Design review of a minibinder against FlgB

The binder covers a mostly helical surface of FlgB, a flagellar basal body rod protein from a Bacillota bacterium. Leucine, isoleucine and alanine side chains form a nonpolar stretch of this surface, with acidic residues toward one end and an arginine at the other. The starting design has 64 residues and lays two helices across it.

Target sequence: MLGDNTLTILSKALDALSLRHEVIADNIANVNTPGFKAKYVRFEDELKAAASRGDLAAFRPVIEEDQLAVRADGNSVDIDLENARLAETSITYSAISQLVSSRFSLLKYVISEGRR

Starting binder sequence: MTAVEILEILKAQKLEQFAQLGQNAKEAGKSDKVIGSYRDIYPPGEALFNDLLEMLKDVRAKNQ

Predicted complex (target, then binder):
């Protein structure tokens, strides 16, 4: 009934969000590190394209380093933006994780009914 | 409930939670820059949920 592709898409999103969370936490930890350049993870367009082609195995999030607004010490971390991004990433991860849990419970119920 | 229906509910809850974070920053007297950071990432965050909804609908249509 529901395919592994649904859970695969969600799993790939969770993996990418986990990487995004890690990269943001790294930026925050280095807010006072001279010369540090903030990094960002992009994945949404890439995941959508991979899902459309049915080629989720090739999906890879992209880590970007490139912040033009640098401080006098060469650091590009904007702590206010990073904190907001961390909160957004955490909330999104929680939502997708909850969806996965709900899908697992439904699949378990369907299997016990002996249908699919 | 279908995956699409569940995701619609979670999207609404996420948007409410994020709006609350911005409001909390405002009530705490944070600067306009801090409050604005929550607003600046809100529309892209909503777009992610819309993209996921689209992907889940496409998977069902393509594989069925």
């Amino acid at each position: 009934m529901l395919g592994d592709n649904t859970l695969t898409i969600l799993s790939k999103a969770l993996d990418a969000l986990s990487l995004r969370h890690e990269v943001i936490a790294d930026n925050i930890a280095n807010v006072n590190t001279p010369g540090f350049k903030a990094k960002y993870v992009r994945f949404e367009d890439e995941l959508k394209a991979a899902a459309s082609r049915g080629d989720l195995a090739a999906f890879r999030p992209v880590i970007e380093e490139d912040q033009l607004a640098v401080r006098a010490d060469g650091n590009s971390v904007d702590i206010d933006l990073e904190n907001a991004r961390l909160a957004e990433t955490s909330i999104t991860y929680s939502a997708i994780s909850q969806l996965v849990s709900s899908r697992f419970s439904l699949l378990k119920y369907v299997i016990s009914e002996g249908r699919r | 409930m279908t995956a699409v229906e569940i995701l619609e509910i979670l999207k609404a809850q996420k948007l409410e939670q994020f709006a609350q974070l911005g409001q909390n920053a405002k009530e705490a007297g944070k600067s306009d820059k801090v409050i604005g950071s929550y607003r600046d990432i809100y529309p892209p965050g909503e777009a992610l949920f819309n993209d996921l909804l689209e992907m889940l609908k496409d998977v069902r249509a393509k594989n069925q």

All structures and binding outcomes here are computed predictions, with no experimental measurement behind them. Each step applies one or more mutations to the parent sequence, meaning the best design up to that point, and is judged against it. Mutations are always in the binder.

Step 1. A3F and Y38N change both binder helices: Ala3 in the first rests against target Arg103, and Tyr38 in the second covers target Ala84. If tested, the pair should come out behind the parent sequence. The variant has no reliable modelled pose. Crowding by phenylalanine or loss of the tyrosine ring could each be responsible.

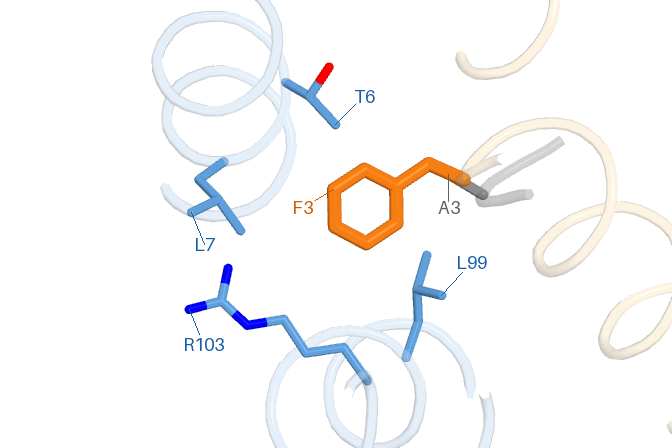
A3F near target Thr6, Leu7, Leu99 and Arg103, with the old side chain gray, the new one orange and target residues blue. These views use one predicted model apiece and draw its polar contacts as dashes; the description keeps to bonds found in a majority of the models.

Step 2. L56R puts a positive charge on the second helix, where Leu56 touches target Thr6. The mutation is predicted to make the binder hold the target less well. The arginine cannot be placed with confidence, but it plausibly gives up nonpolar packing while bringing like charge near target Arg103.

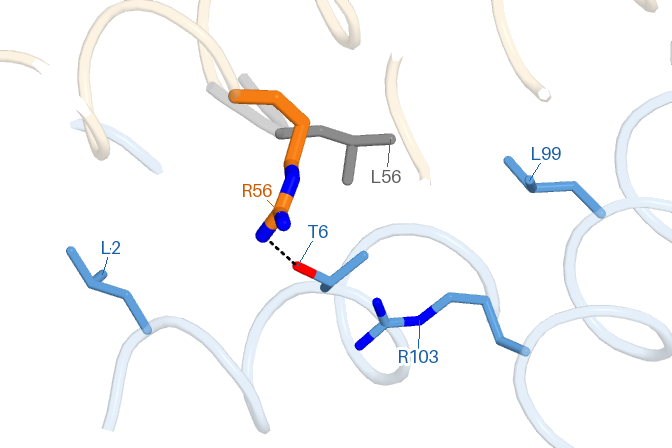
L56R with target Leu2, Thr6, Leu99 and Arg103.

Step 3. L52A and L56T shorten two leucines a turn apart on the second helix, which contact target Ile96 and Thr6 respectively. In simulations of the complex, this variant is predicted to bind far less favorably than the parent sequence. No dependable pose emerges. Loss of nonpolar surface is the likely cause, though each mutation's share is unknown.

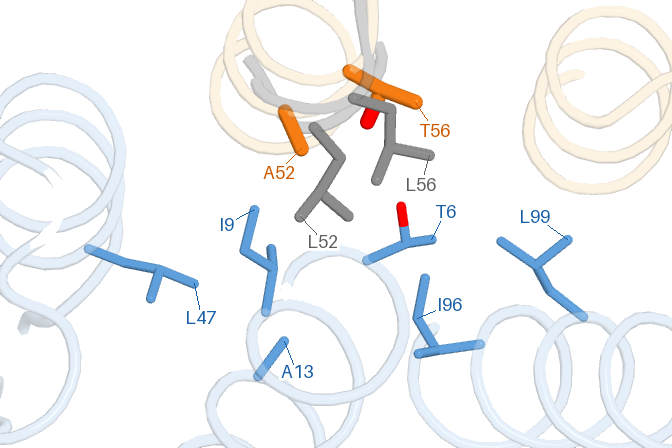
L52A and L56T laid onto the parent's pose, among target Thr6, Ile9, Leu47 and Ile96.

Step 4. I41N places an amide on the second helix, where Ile41 lies against target Ala84, Arg85 and Glu88. In a test, it should fall behind the parent sequence. Its contacts are uncertain. Isoleucine probably packs against the alanine and the carbon stems of the charged residues, a job that suits polar asparagine poorly.

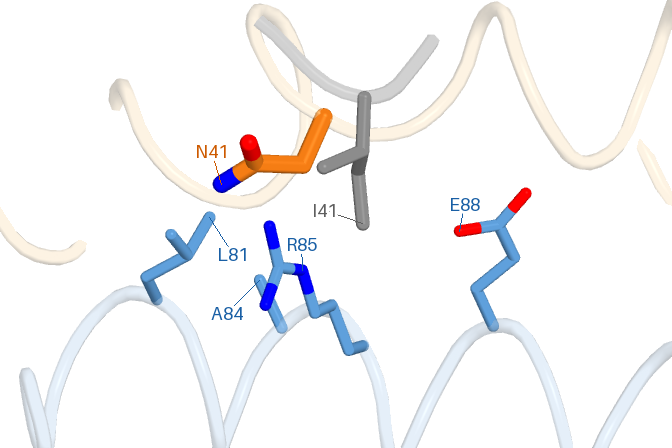
I41N with target Leu81, Ala84, Arg85 and Glu88.

Step 5. F18L and Y38H replace two aromatic residues, Phe18 against target Glu88 and Tyr38 against target Ala84. Together they are predicted to weaken binding. The complex is not modelled with confidence. Both replacements are smaller and may cover this target helix less fully, but neither is examined alone.

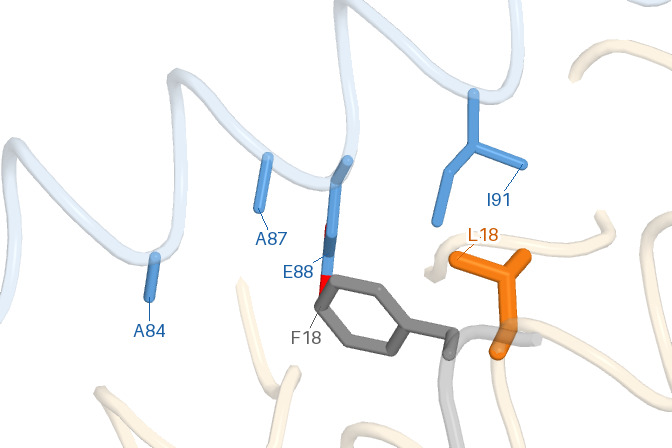
F18L beside target Ala84, Ala87, Glu88 and Ile91.

Step 6. K33P and Q64T alter Lys33, which forms salt bridges with target Asp78 and Asp80, and the terminal Gln64, which has no lasting target contact. The variant is computed to bind less favorably than the parent sequence. Its pose is unresolved. Proline is the likelier culprit, since it removes the charge and can disturb the second helix, though the pairing leaves this unproven.

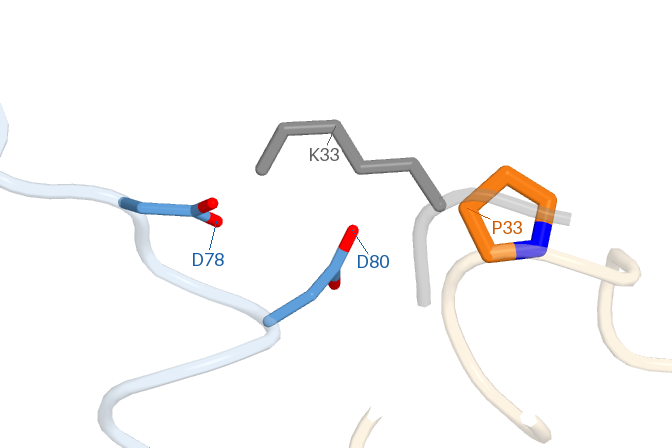
K33P with target Asp78 and Asp80.

Step 7. Q17F sets an aromatic ring on the first helix, where Gln17 leans on target Ile91. If tested, it should finish far behind the parent sequence. There is no trustworthy pose to explain this. Phenylalanine might seem a good partner for isoleucine, but a rigid ring may not fit where flexible glutamine does.

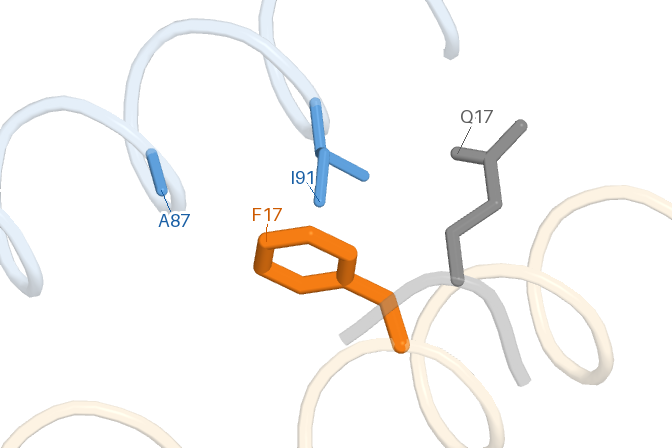
Q17F beside target Ala87 and Ile91.

Step 8. L52I exchanges Leu52, which contacts target Ile96, for its isomer. The mutation is expected to make the binder bind worse. The new contacts cannot be assigned. With size and nonpolar character preserved, the result suggests that shape matters here, or that branching next to the backbone suits the helix less well.

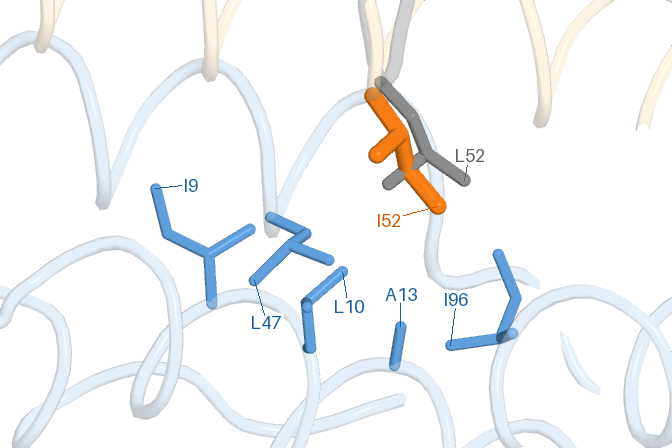
L52I among target Ile9, Leu10, Ala13, Leu47 and Ile96.

Step 9. L52T gives the same position, facing target Ile96, a smaller side chain with a hydroxyl. In simulations, the variant is predicted to bind less favorably than the parent sequence. No firm pose results. Threonine branches early, as isoleucine does, and probably also leaves these nonpolar surroundings underfilled.

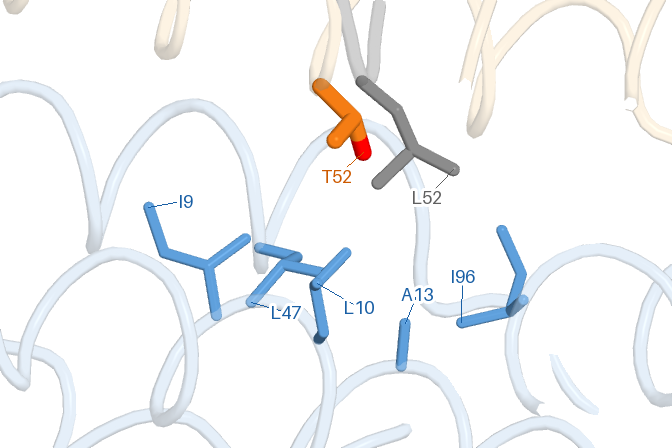
L52T laid onto the parent's pose, with target Ile9, Leu10, Ala13, Leu47 and Ile96.

Step 10. I6E and V34A change Ile6, which lies against target Leu99 and Ser102, and Val34, which touches target Asp80. If tested, the pair should come out far ahead of the parent sequence, and both mutations are carried forward. Glu6 keeps the Leu99 contact, hydrogen bonds to Ser102 and forms a salt bridge with target Arg103, while Ala34 still touches Asp80. Elsewhere, the binder's Met1 backbone hydrogen bonds to Arg103, its Leu21 meets target Ala87, and its Lys14 reaches target Ala95 but loses a salt bridge with target Glu88. The polar contacts of Glu6 offer a plausible explanation, although V34A may contribute.

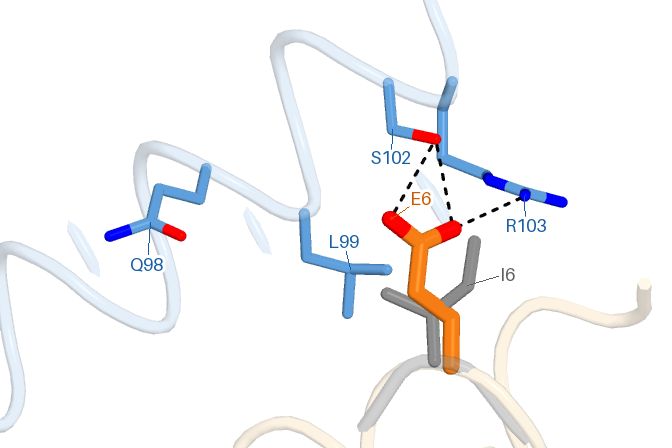
I6E with target Gln98, Leu99, Ser102 and Arg103.

Step 11. L48E introduces an acid on the second helix, where Leu48 sits against target Phe43, Glu44 and Thr92. It is predicted to make binding much worse. Glu48 still touches Phe43 and Glu44 and gains a salt bridge with target Arg20, but its charge lies close to target Glu44 and Glu88. Repulsion and the cost of burying a carboxylate probably outweigh the new bridge.

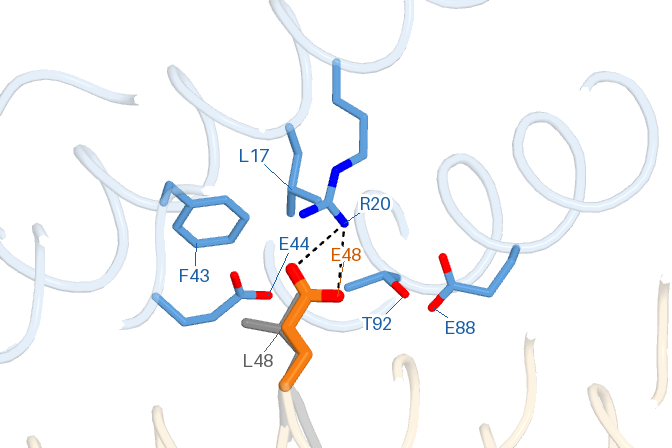
L48E among target Arg20, Phe43, Glu44, Glu88 and Thr92.

Step 12. Q17S shortens the binder glutamine that rests on target Ile91. In the modelled complex, the variant is predicted to bind less favorably than the parent sequence. Ser17 still reaches Ile91, presumably with less surface. Taken with Q17F, this suggests that the site prefers a side chain both long and flexible.

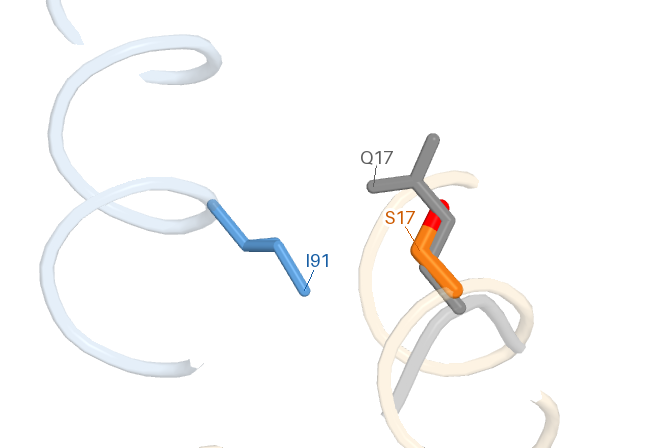
Q17S beside target Ile91.

Step 13. L7F and L56E replace Leu7, which contacts target Leu99, and Leu56, which contacts target Thr6 and Ile9. A test should place this pair far behind the parent sequence. Phe7 stays on Leu99, while Glu56 hydrogen bonds to Thr6 and pairs with target Arg103 but leaves Ile9. Binder Met1 and Ala3 lose their hold on Arg103, and binder Leu10 loses target Ala95. Glu56 may draw the arginine away, or the larger ring may displace the first helix.

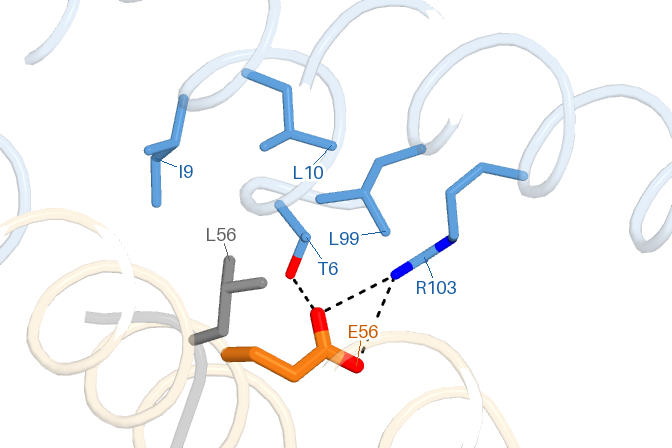
L56E with target Thr6, Ile9, Leu10, Leu99 and Arg103.

Step 14. Q13E adds a negative charge to the first helix at Gln13, which makes no persistent contact with the target. The mutation is predicted to improve binding and joins the parent sequence. Glu13 has no steady target partner either, so the contacts do not explain the gain. An effect on helix stability or longer-range electrostatics is possible.

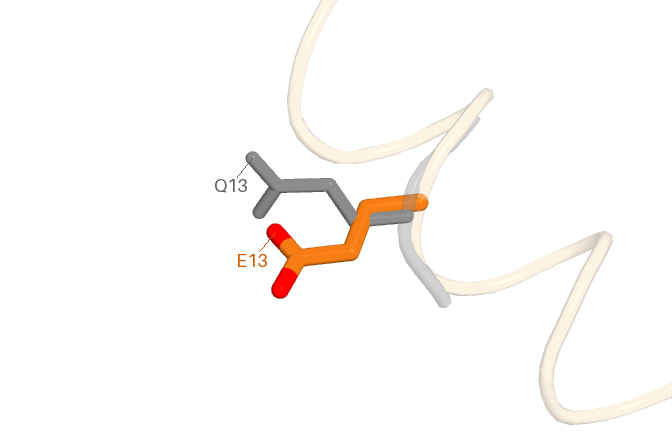
Q13E, with no target residue near enough to be drawn.

Step 15. E6L and L52E swap residue types between two binder positions: Glu6 engages target Leu99, Ser102 and Arg103, and Leu52 touches target Ile96. In simulations, this variant is predicted to bind far less favorably than the parent sequence. Its placement is uncertain. Leucine cannot make the polar bonds of Glu6, and position 52 takes a charge into nonpolar surroundings, so both changes may hurt.

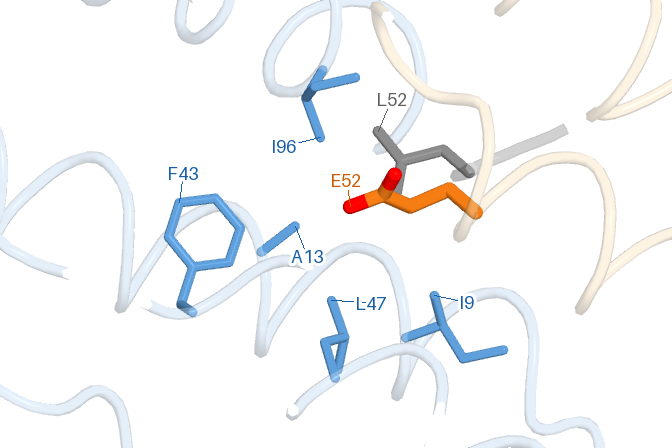
L52E laid onto the parent's pose, among target Ile9, Ala13, Phe43, Leu47 and Ile96.

Step 16. A3M and F49H alter Ala3, next to target Arg103, and Phe49, which covers target Thr92 and Ala95. If tested, they should come out far behind the parent sequence. The model settles on no clear pose. A smaller, more polar ring may weaken central packing, but a cost from enlarging Ala3 cannot be excluded.

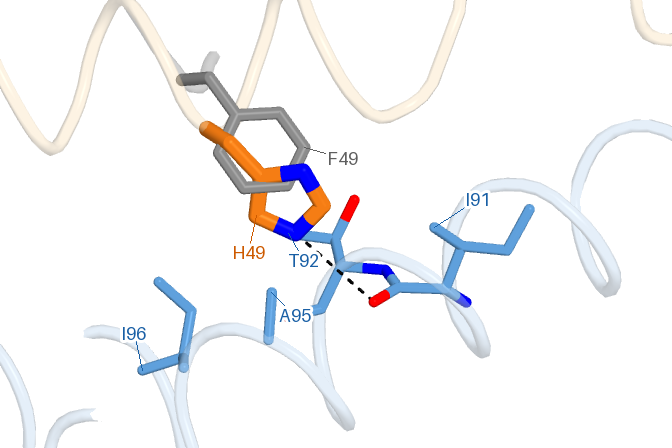
F49H with target Ile91, Thr92, Ala95 and Ile96.

Step 17. I41V trims one carbon from Ile41, which in the current parent touches target Ala84 and Glu88. Predicted binding is about the same, and the parent sequence keeps isoleucine. Val41 holds both contacts, although binder Lys33 no longer packs against target Asp80. Set beside I41N, this suggests that nonpolar character matters more here than exact size.

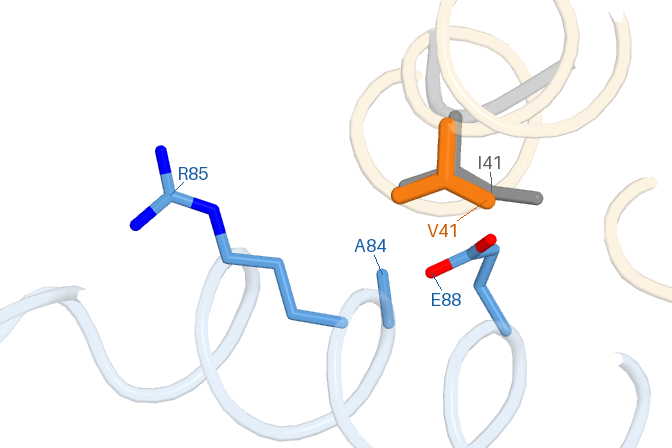
I41V beside target Ala84, Arg85 and Glu88.

Step 18. E6V and L52G replace the binder glutamate that meets target Leu99, Ser102 and Arg103 and the leucine that meets target Ile96. The variant is computed to bind far less favorably than the parent sequence. No reliable contacts are available. Valine cannot form a salt bridge, and glycine likely leaves a cavity and loosens the helix, but their effects are not separable.

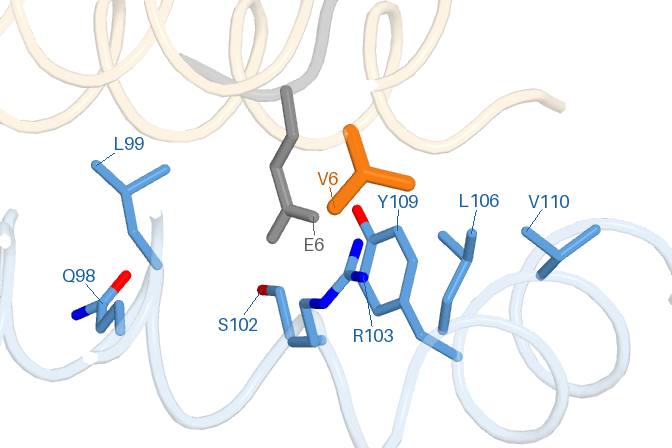
E6V with target Gln98, Leu99, Ser102, Arg103 and Leu106.

Step 19. G45M adds a side chain to the second helix at Gly45, which only grazes target Glu88. If tested, it should come out ahead of the parent sequence, and it is carried forward. Met45 lies against target Glu88 and Ile91. Binder Phe18 gains target Ala87, and binder Ser37 and Ile41 gain target Leu81, while binder Leu21 loses Ala87 and binder Lys33 loses its salt bridge with target Asp80. Methionine probably fills a gap at the interface, and it also favors a helix more than glycine does.

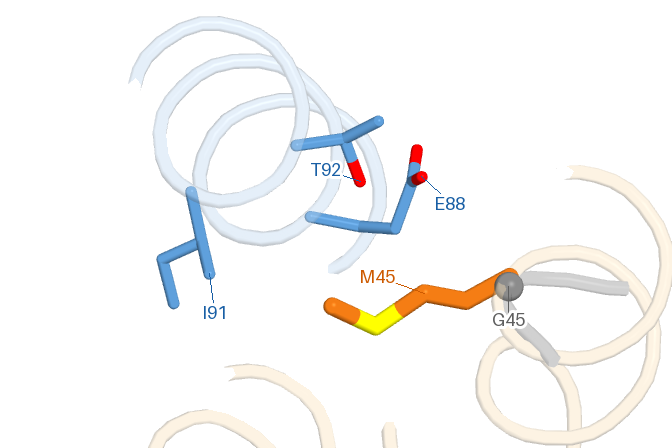
G45M with target Glu88, Ile91 and Thr92.

The best design overall carries I6E, Q13E, V34A and G45M. It is predicted to bind far better than the starting design, and its interface is modelled with confidence.

Final binder sequence: MTAVEELEILKAEKLEQFAQLGQNAKEAGKSDKAIGSYRDIYPPMEALFNDLLEMLKDVRAKNQ

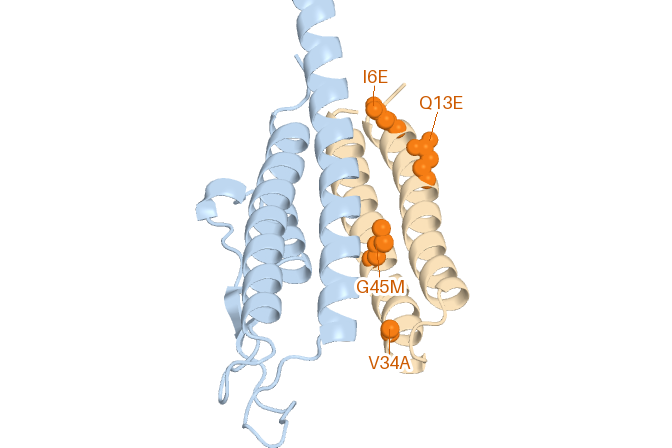
The whole final complex, with the target pale blue, the binder pale orange and side chains that differ from the start as orange spheres.

The predictions favor a binder with a continuous nonpolar face. On the second helix, Leu48 covers target Phe43, Phe49 covers Thr92 and Ala95, Leu52 meets Ile96, and Met55 and Leu56 meet Ile9. Leucine is preferred at position 52 even over isoleucine, position 41 accepts isoleucine or valine, and methionine improves on glycine at 45. On the first helix, Leu7 and Leu10 lie against target Leu99, while Gln17 and Phe18 meet target Ile91. Several of these roles rest on modelled contacts or paired mutations alone.

Charge appears best placed around that face. Binder Glu6 pairs with target Ser102 and Arg103, binder Lys33 with target Asp78, and binder Asp51 and Glu54 with target Lys48. Glu6 is favored together with Ala34, and Glu13 is favored without any steady contact. The predictions argue against polar or charged replacements at 41, 48, 52 and 56, and against either a bulky ring or a short side chain at 17. A new salt bridge is not enough to improve predicted binding when its charge sits among like charges or when existing contacts are lost along with it.